A leucine at the end of a helix sits in the middle of this site on ribosomal protein uL23 from Betaproteobacteria. Around it lie more hydrophobic side chains and loops with exposed backbone.

The target sequence is: MNPRNIHRSSSQDRLMQVLIEPWVTEKATNCATQQNTYIFRVLRDATKLEVKAAVELLLSVQVTRVTVANVRGKLKRRGNQIGRRAKTRKAFVTLAPGNVLHHVEGVS

The starting binder is an antibody Fv: VH: EVQLQQSGPELVRPGASMKISCKASGYNFIDNVMNWVKQSHGKNLEWIGLILPRIGLASYNQKFKGKATLTVDKSSSTAYMELLSLTSEDSAVYYCARPEVDADSGPYYIYWGQGTTLTVSS VL: QAVVTQESALTTSPGETVTLTCRSSTGADLEGYPVNWVQEKPDHLFTGLIGGKGGPQPGVPARFSGSLIGDKAALTITGAQTEDEAIYFCALRYNNVWVFGGGTKLTVL

The predicted pose of the binder on its target:
Amino acid sequence: MNPRNIHRSSSQDRLMQVLIEPWVTEKATNCATQQNTYIFRVLRDATKLEVKAAVELLLSVQVTRVTVANVRGKLKRRGNQIGRRAKTRKAFVTLAPGNVLHHVEGVS
Amino acid sequence: EVQLQQSGPELVRPGASMKISCKASGYNFIDNVMNWVKQSHGKNLEWIGLILPRIGLASYNQKFKGKATLTVDKSSSTAYMELLSLTSEDSAVYYCARPEVDADSGPYYIYWGQGTTLTVSS
Amino acid sequence: QAVVTQESALTTSPGETVTLTCRSSTGADLEGYPVNWVQEKPDHLFTGLIGGKGGPQPGVPARFSGSLIGDKAALTITGAQTEDEAIYFCALRYNNVWVFGGGTKLTVL
């Protein structure tokens, strides 16, 4: 087994997967228009550096700041039992001036 | 083998809108950005913008804001570019291009579509 | 705004080494993005040539290599072949935009 191949493959696959989906709420829209800050759901163990690298590399923009936070899942009820949805991890990504991202509407 | 198949040539009138398609195969369309490029009169290439299908975000060259709109259809692995309010200055050949992204060094635009010729005439 | 400058035309012979250059009007400020080299052959056939280490991409002949020389990017063809006759574009990332050079028409006699 070649450890270098395993590290290279894992690192590249991870970078492509770090960003899961955009976080689209009224608050997120305000952050984009007022602060040039975009919110993503990311892997549960994603680091600030991984998120910065993924956004810069995949979207070809310059990132000035990344803040991350874990959000507890909401409570849910199934009959008489109460459970909790899985935790999610948000990333708040601020772009350098002149860098703007646009949400795509419609079927995707 | 990666392939990008674009829609055929178009002849349109000024003021109209039109949409160019780019059907992708041979790779994971969802996880890879798609770029669009304009070539005027067999001469200068201009980057229009990119879109990442999984995330549903696009980034545009400022020059093309309001002119071009990028979208995707994930189920058919097809990227689209719509051009609005066409004028004779929009007559060009348009390409989709997919970079190979290296985690350590960045994007390299290896794979290009065959081009779509747009002619805007009175 | 940046202007990316390339030689408009170069002529070489089979077997010779030729170097194409690419320079921005603001100097070689390549802020974390690689220089891209693209070959255009007849009927709008575009192919990217160079990878991250300056070596050719898979399927591109080994005679192609990319490098940085001072404030310029360079594409070198070591032992040019007649099929290398094409137009070669570079692209640089500047102010959040990919900026293409005007292209170099390479003639191989």
């Amino acid at each position: 087994m070649n450890p270098r191949n395993i590290h290279r493959s894992s690192s590249q696959d991870r970078l492509m997967q770090v960003l899961i989906e955009p976080w689209v709420t009224e608050k997120a829209t305000n952050c984009a228009t007022q602060q040039n800050t975009y919110i993503f759901r990311v892997l549960r163990d994603a680091t600030k550096l991984e998120v910065k690298a993924a956004v810069e590399l995949l979207l070809s923009v310059q990132v000035t700041r990344v803040t991350v936070a874990n959000v507890r899942g909401k409570l849910k009820r199934r009959g008489n039992q109460i459970g909790r949805r899985a935790k999610t991890r948000k990333a708040f990504v601020t772009l350098a001036p002149g860098n703007v991202l646009h949400h795509v509407e419609g079927v995707s | 083998e990666v392939q990008l198949q674009q829609s055929g040539p178009e002849l349109v009138r000024p003021g109209a809108s039109m949409k160019i398609s780019c059907k992708a195969s041979g790779y994971n369309f969802i996880d890879n950005v798609m770029n669009w490029v304009k070539q005027s009169h067999g001469k200068n290439l201009e980057w229009i913008g990119l879109i990442l299908p999984r995330i549903g975000l696009a980034s545009y060259n400022q020059k093309f804001k309001g002119k071009a709109t990028l979208t995707v259809d994930k189920s058919s692995s097809t990227a689209y570019m719509e051009l609005l309010s066409l004028t004779s200055e929009d007559s060009a050949v348009y390409y989709c291009a997919r970079p190979e992204v290296d985690a350590d060094s960045g994007p390299y635009y290896i794979y290009w579509g065959q081009g779509t010729t747009l002619t805007v005439s009175s | 705004q940046a202007v990316v400058t390339q030689e408009s035309a170069l002529t070489t012979s089979p077997g010779e080494t030729v170097t194409l250059t690419c320079r921005s009007s603001t100097g070689a400020d390549l802020e974390g993005y690689p220089v891209n080299w693209v070959q255009e052959k007849p009927d709008h056939l575009f192919t990217g040539l160079i990878g991250g280490k300056g070596g050719p991409q898979p399927g591109v002949p080994a005679r192609f290599s990319g490098s940085l020389i001072g404030d310029k990017a360079a594409l070198t063809i070591t032992g040019a072949q007649t099929e290398d006759e094409a137009i070669y574009f570079c692209a640089l990332r500047y102010n959040n935009v990919w900026v293409f050079g005007g292209g170099t028409k390479l003639t191989v006699l």

Every structure and outcome here comes from computational prediction, and none is confirmed by experiment. Binder residues are marked HC (heavy chain) or LC (light chain), and unmarked residues belong to the target. Numbering runs sequentially along each chain, following no antibody scheme.

At the start, CDR-H2 covers Leu58, Leu59 and Phe40 and pairs its backbone with His102 and Val104. CDR-H3 meets Gln12, and the light chain lies around Ser60. This binder serves as the current lead until a design improves on it.

## Design 1

Is HC I55L/G106N with LC R93K/N96T worth making?

Not for binding, where little change is expected. HC Leu55 keeps the isoleucine's contacts with Leu19, Glu21 and Phe40 and adds Pro22. LC Thr96 trades hydrogen bonds to Gly98 and Asn99 for packing along Ser60 to Gln62, LC Lys93 still bonds to Ser60, and HC Asn106 finds no lasting partner. Gains and losses may cancel, and the lead stays.

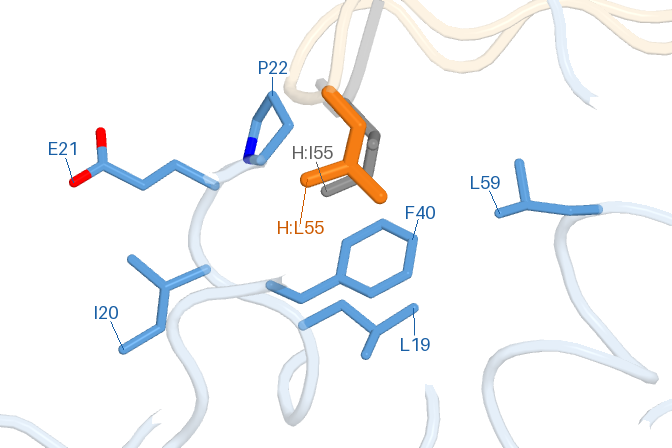
HC I55L is shown with the old side chain in gray, the new in orange, and target residues including Leu19, Pro22 and Phe40 in blue. These views use one predicted model apiece and draw its polar contacts as dashes; the description keeps to bonds found in a majority of the models.

## Design 2

Does HC S59D/D102E/G106K/Y109V make a better or a worse binder?

A worse one, by prediction. HC Asp59 reaches Leu101 and HC Glu102 reaches Ile6, but HC Lys106 and HC Val109 make no stable contact. LC Tyr33 loses its hydrogen bond to Glu56, and HC Arg98 comes close to Arg8. Repulsion between those arginines may help outweigh the new packing.

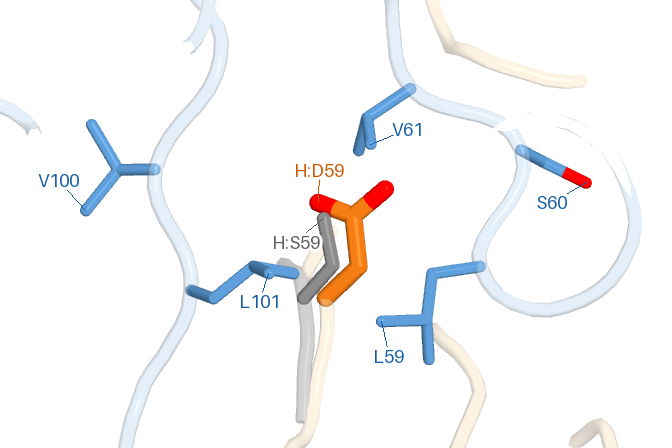
HC S59D is shown with target Leu59, Val100 and Leu101.

## Design 3

How does HC L50F/D102E with LC E31V/Y33R bind compared with the current lead?

It is predicted to bind far more weakly. LC Tyr33 rests against Ser60 and hydrogen-bonds to the backbone of Glu56 and Val61, whereas the flexible, charged arginine does neither. HC Phe50 still meets Leu59, and the other mutated positions are peripheral. Losing the tyrosine is a plausible cause, though it is not tested alone.

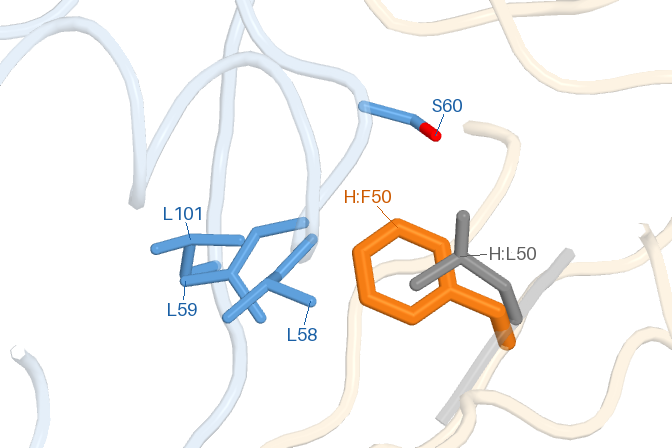
HC L50F is shown with target Leu58, Leu59 and Ser60.

## Design 4

Is HC L52Q/G56N/V101T with LC R93E affinity-enhancing, affinity-reducing or neutral?

Strongly affinity-reducing in the prediction, which yields no reliable complex. In the lead, HC Leu52 lies against Leu58 and Leu59, and LC Arg93 bonds to the Ser60 backbone. Glutamine probably suits those leucines poorly, and glutamate cannot donate a hydrogen bond as arginine does.

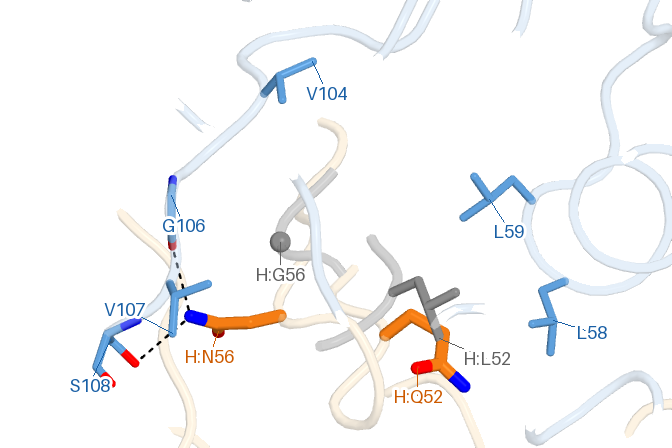
HC G56N and L52Q are shown with target Leu58, Leu59 and Val104.

## Design 5

Would HC R54I/I55R/L57Y/D102R lose grip on the target?

Yes, its predicted grip loosens greatly, and its placement becomes uncertain. The old contacts suggest why: isoleucine cannot replace the hydrogen bond from HC Arg54 to the Met16 backbone, while HC Ile55 and HC Leu57, both against Phe40, give way to a charge and a larger ring.

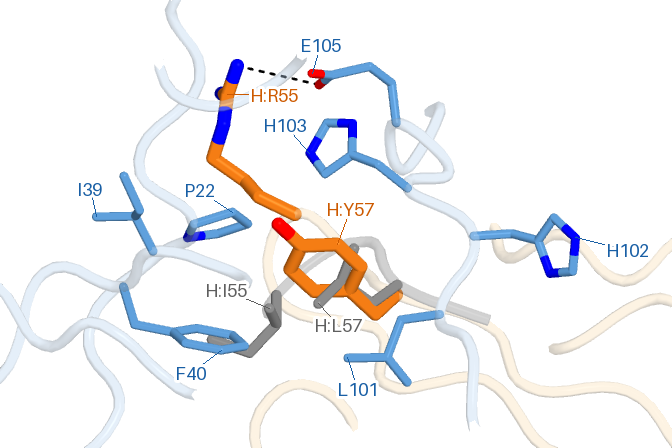
HC L57Y and I55R are shown with target Pro22, Phe40 and Leu101.

## Design 6

Is there anything to gain from HC I55L/G56L/E100D/A103P?

Probably, yes: stronger binding is predicted. HC Leu55 again adds Pro22, and HC Leu56 keeps the backbone bond to Val104 while reaching Gly106. HC Pro103 stays against Gln12 and may stiffen CDR-H3, while HC Asp100 has no stable contact. HC I55L also appears in the neutral Design 1, so it cannot simply take the credit. All four mutations carry forward in the new lead.

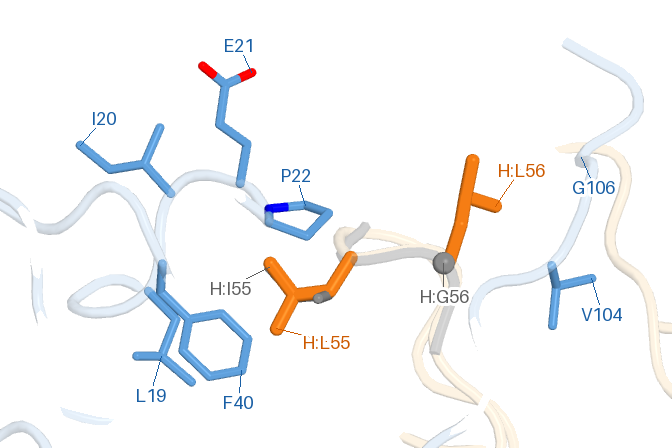
HC I55L and G56L are shown with target Pro22, Phe40, Val104 and Gly106.

## Design 7

Is the binder better or worse with HC L52I/L56Y/D102L/P103A?

Worse, as modelled. HC Ile52, branched nearer the backbone than leucine, only grazes Leu59. HC Ala103 lets go of Gln12, and HC Tyr56 of Gly106. The binder shifts and loses hydrogen bonds to Gln12, Glu56 and Ser60. New packing, including HC Leu102 against Leu57, apparently fails to compensate.

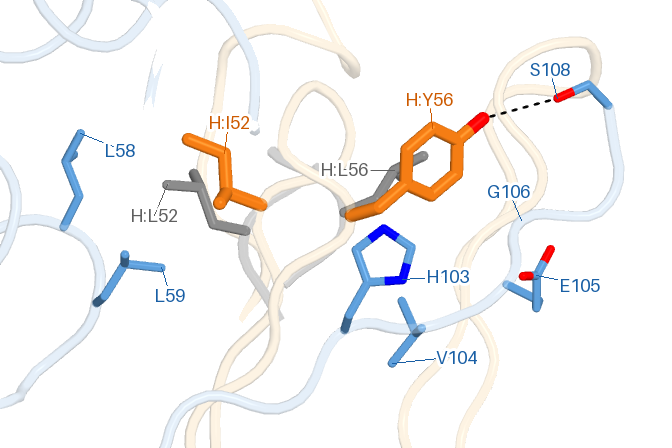
HC L56Y and L52I are shown with target Leu58, Leu59 and Val104.

## Design 8

How tightly does HC D31N/I51M/L56F/A58K bind relative to the current lead?

Less tightly, the prediction says. HC Met51 gives up the isoleucine's contact with Val104, and HC Leu57 comes off Leu101. HC Phe56 and HC Lys58 keep their backbone bonds and both lean on Val104, which suggests that added bulk here does not replace the original fit.

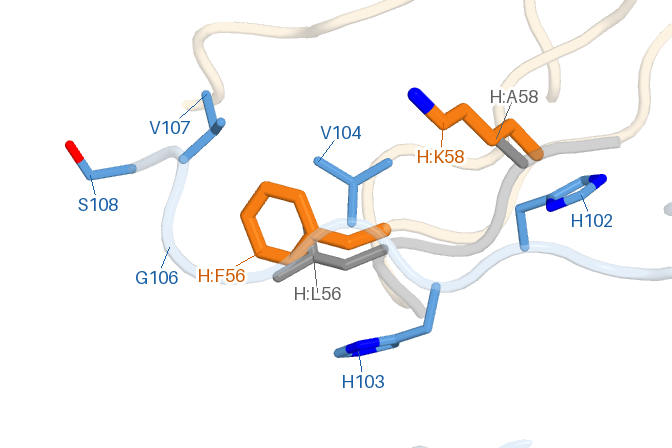
HC L56F and A58K are shown with target His102, His103 and Val104.

## Design 9

Does HC D31E/L50Q/L56A with LC R93E enhance affinity, reduce it or leave it alone?

It sharply reduces predicted affinity, leaving no trustworthy binding geometry. HC Leu50 normally covers Leu59. As in Design 4, a leucine facing Leu59 turns polar just as LC position 93 reverses charge, so these two suspects cannot be separated.

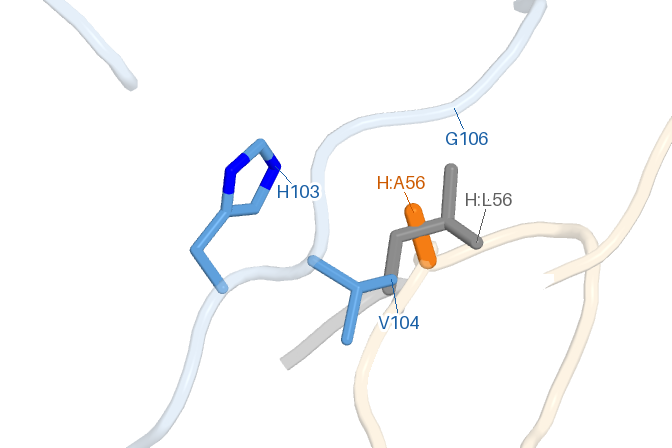
HC L56A is shown with target His103, Val104 and Gly106.

## Design 10

Would HC D31S/L56G/V101I with LC N96T loosen the binder's hold?

No, its hold is predicted to tighten. Where HC Val101 offers a backbone bond to Gln12, the slightly longer isoleucine nestles among Leu15, Met16, Leu57 and Leu58, bridging two helices. Burying this hydrophobic patch is a likely contributor, though not isolated.

LC Thr96 leaves Gly98 and Asn99 to lie against Val61 and Gln62, its backbone bonding to Ser60. HC Gly56 keeps the Val104 bond without a side chain, and HC Ser31 stays peripheral. This design becomes the current lead.

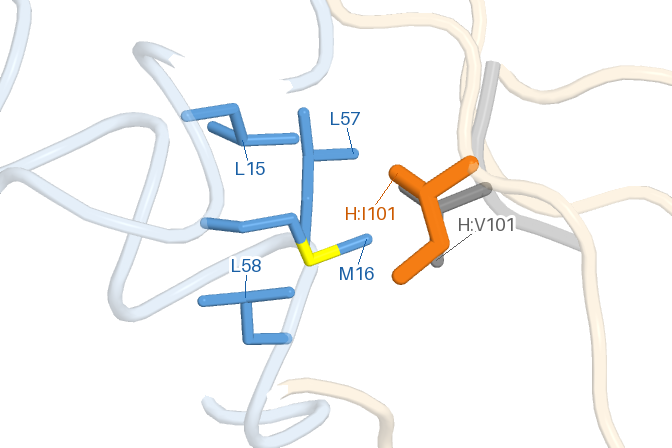
HC V101I is shown with target Leu15, Met16, Leu57 and Leu58.

## Design 11

How does HC V33D/L57F/P107S with LC T96I compare with the current lead in affinity?

It is predicted to fall far short, with no dependable pose. HC Val33 sits against Leu58, where a buried aspartate would be costly. HC Leu57 fits among Phe40, Leu59, Leu101 and His103, where a rigid ring may be too large.

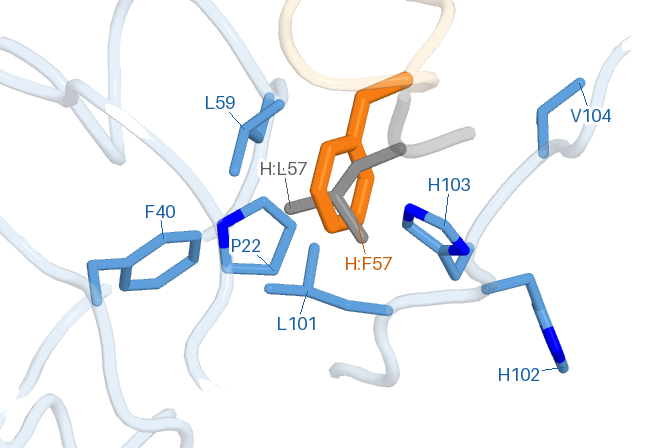
HC L57F is shown with target Phe40, Leu59, Leu101 and His103.

## Design 12

Is HC R54M/I101L with LC Y33F/R93H worth trying?

Probably not; binding is predicted to fall. HC Arg54 hydrogen-bonds to the backbone of Met16, Leu19 and Ile20, which methionine's side chain cannot do. HC Leu101 regains the Gln12 bond but keeps only Leu58 of the hydrophobic patch. LC Phe33 and LC His93 both settle against Ser60, seemingly too little in return.

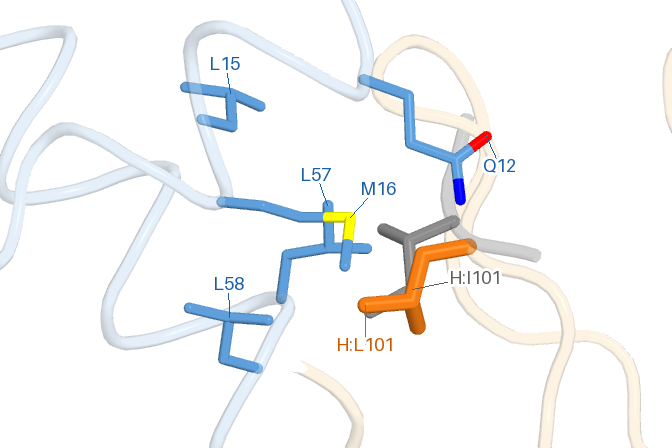
HC I101L is shown with target Gln12, Leu15, Met16 and Leu58.

## Design 13

Does HC V33Y/L50K/G56M/P103L improve or worsen the binder?

It is predicted to worsen it greatly, and no credible complex emerges. Judging from the lead, tyrosine may crowd the spot where HC Val33 meets Leu58, and HC Lys50 would bring a charge against nonpolar Leu59.

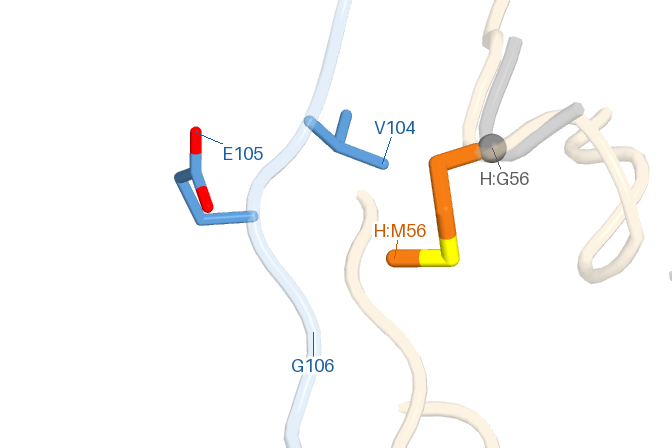
HC G56M is shown with target Val104, Glu105 and Gly106.

## Design 14

How does HC L50S/L57I/P103I/G106P bind next to the current lead?

More weakly, as computed. HC Ser50 loses Leu59, although HC Ile57 keeps the leucine's partners and adds Pro22. HC Ile103 meets Asp13 instead of Ser11 and Gln12, and HC Ile101 loses Leu15. The lost hydrophobic cover probably outweighs new bonds from LC Arg93 to the Glu56 and Leu57 backbone.

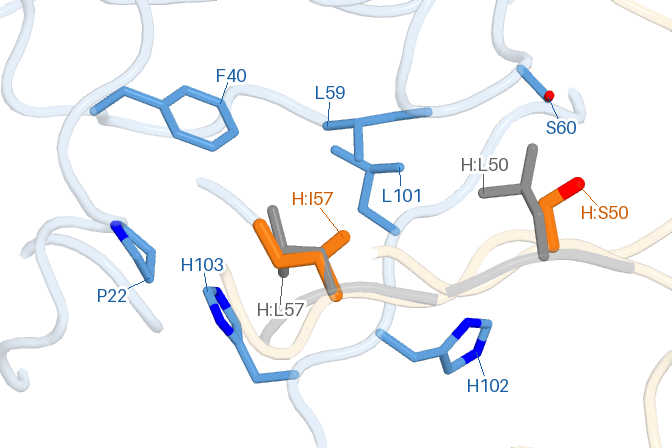
HC L57I and L50S are shown with target Pro22, Phe40 and Leu59.

## Design 15

Is HC I51P/A58S/G106H with LC T96L enhancing, reducing or neutral for affinity?

Strongly reducing, by prediction, and the binder cannot be placed with confidence. In the lead, HC Ile51 touches Val104 and HC Ala58 pairs with the His102 backbone. Proline lacks a backbone NH and could distort the strand supporting CDR-H2, though the other mutations may contribute.

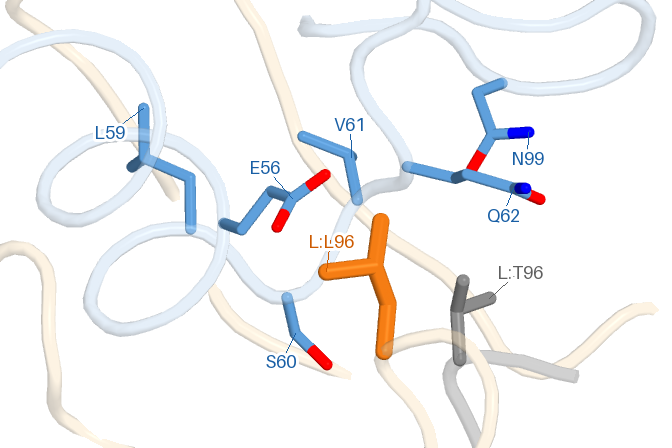
LC T96L, laid onto the earlier design's pose, is shown with target Ser60, Val61 and Gln62.

## Design 16

If HC L52E/G56L/L57P/P103R were made, would it lose grip?

Yes, a large loss is expected, with no clear docking position. HC Glu52 would put a charge against Leu58 and Leu59. HC Pro57 removes a well-packed leucine and may bend the segment that pairs with His102 and Val104. HC Leu56, tolerated in Design 6, is a less likely cause.

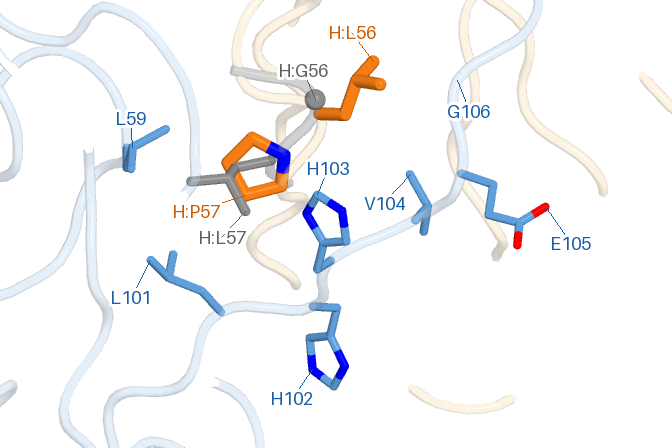
HC L57P and G56L are shown with target Leu101, His102 and Val104.

## Design 17

Where does HC S31L/I101L/G106V/P107T stand against the current lead?

Its computed affinity falls short. HC Leu101 retains only Met16, and the other new side chains make glancing contact at most. HC Val33 also loses Leu58, and HC Pro103 loses Gln12. Together with Design 12, this suggests that the patch prefers isoleucine's shape, since leucine is similarly hydrophobic.

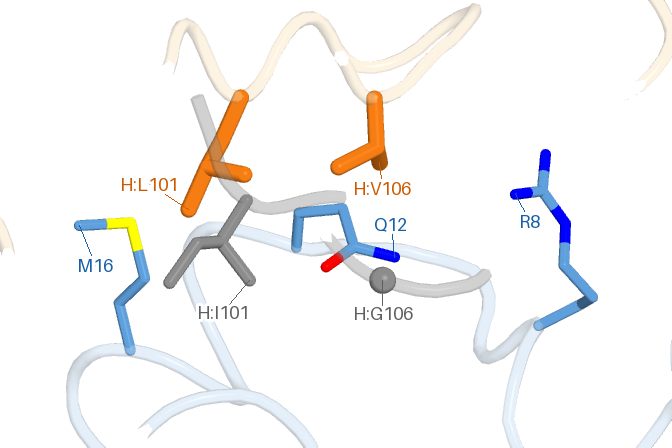
HC I101L and G106V are shown with target Arg8, Gln12 and Met16, the old binder laid onto the new pose.

## Design 18

Would HC S31M/G56N/D100H with LC T96R be worthwhile?

Not for binding, which is predicted to stay about the same. HC Met31 gains Met16 and LC Arg96 stretches to Asn99, but the latter loses the Ser60 hydrogen bond and HC Ile101 slips off Leu15. HC His100 remains peripheral. HC Asn56 preserves the Val104 bond, suggesting that it is not the main problem in Design 4. The lead is unchanged.

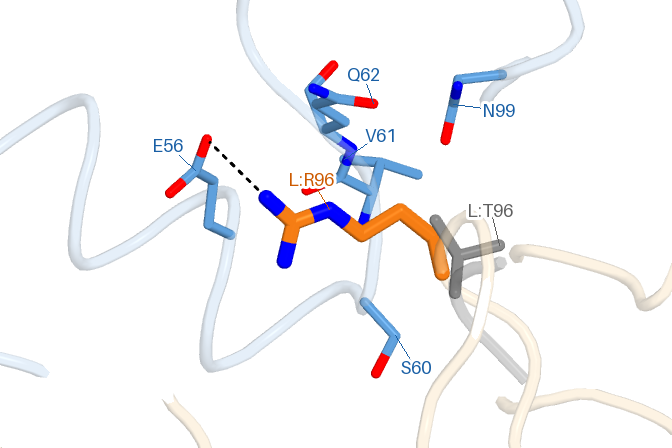
LC T96R is shown with target Ser60, Val61, Gln62 and Asn99.

## What the target wants

Design 10 is the best overall. It carries HC D31S/I55L/E100D/V101I/A103P and LC N96T relative to the start, and is predicted to bind better through a confidently modelled interface.

Its sequence is: VH: EVQLQQSGPELVRPGASMKISCKASGYNFISNVMNWVKQSHGKNLEWIGLILPRLGLASYNQKFKGKATLTVDKSSSTAYMELLSLTSEDSAVYYCARPDIDPDSGPYYIYWGQGTTLTVSS VL: QAVVTQESALTTSPGETVTLTCRSSTGADLEGYPVNWVQEKPDHLFTGLIGGKGGPQPGVPARFSGSLIGDKAALTITGAQTEDEAIYFCALRYNTVWVFGGGTKLTVL

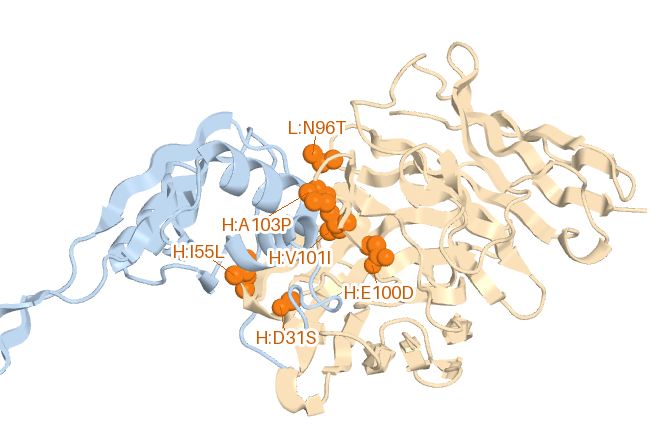
The final complex is shown with the target in pale blue, the binder in pale orange, and side chains that differ from the start as orange spheres.

Because the mutations come in groups, preferences at single positions are inferences. The predictions favor an aliphatic core: HC Val33, HC Leu50 and HC Leu52 over Leu58 and Leu59, HC Leu55 and HC Leu57 around Phe40, and HC Ile51 against Val104. In CDR-H3, they favor HC Ile101 between the helices and HC Pro103 beside Gln12.

Around that core, they favor hydrogen bonds to the target's backbone. HC Arg54 supplies a long donor side chain, while HC Gly56 and HC Ala58 pair with Val104 and His102 and need no bulk to do so. The light chain covers the edge, with LC Tyr33 on Leu57 and LC Thr96 along Ser60 to Gln62. HC positions 31, 56 and 100 and LC position 96 accept some variety.

The predictions disfavor polar or charged side chains facing Leu58 and Leu59, aromatic rings in the aliphatic core, leucine at HC 101, new prolines in CDR-H2, arginine at LC 33 and glutamate at LC 93.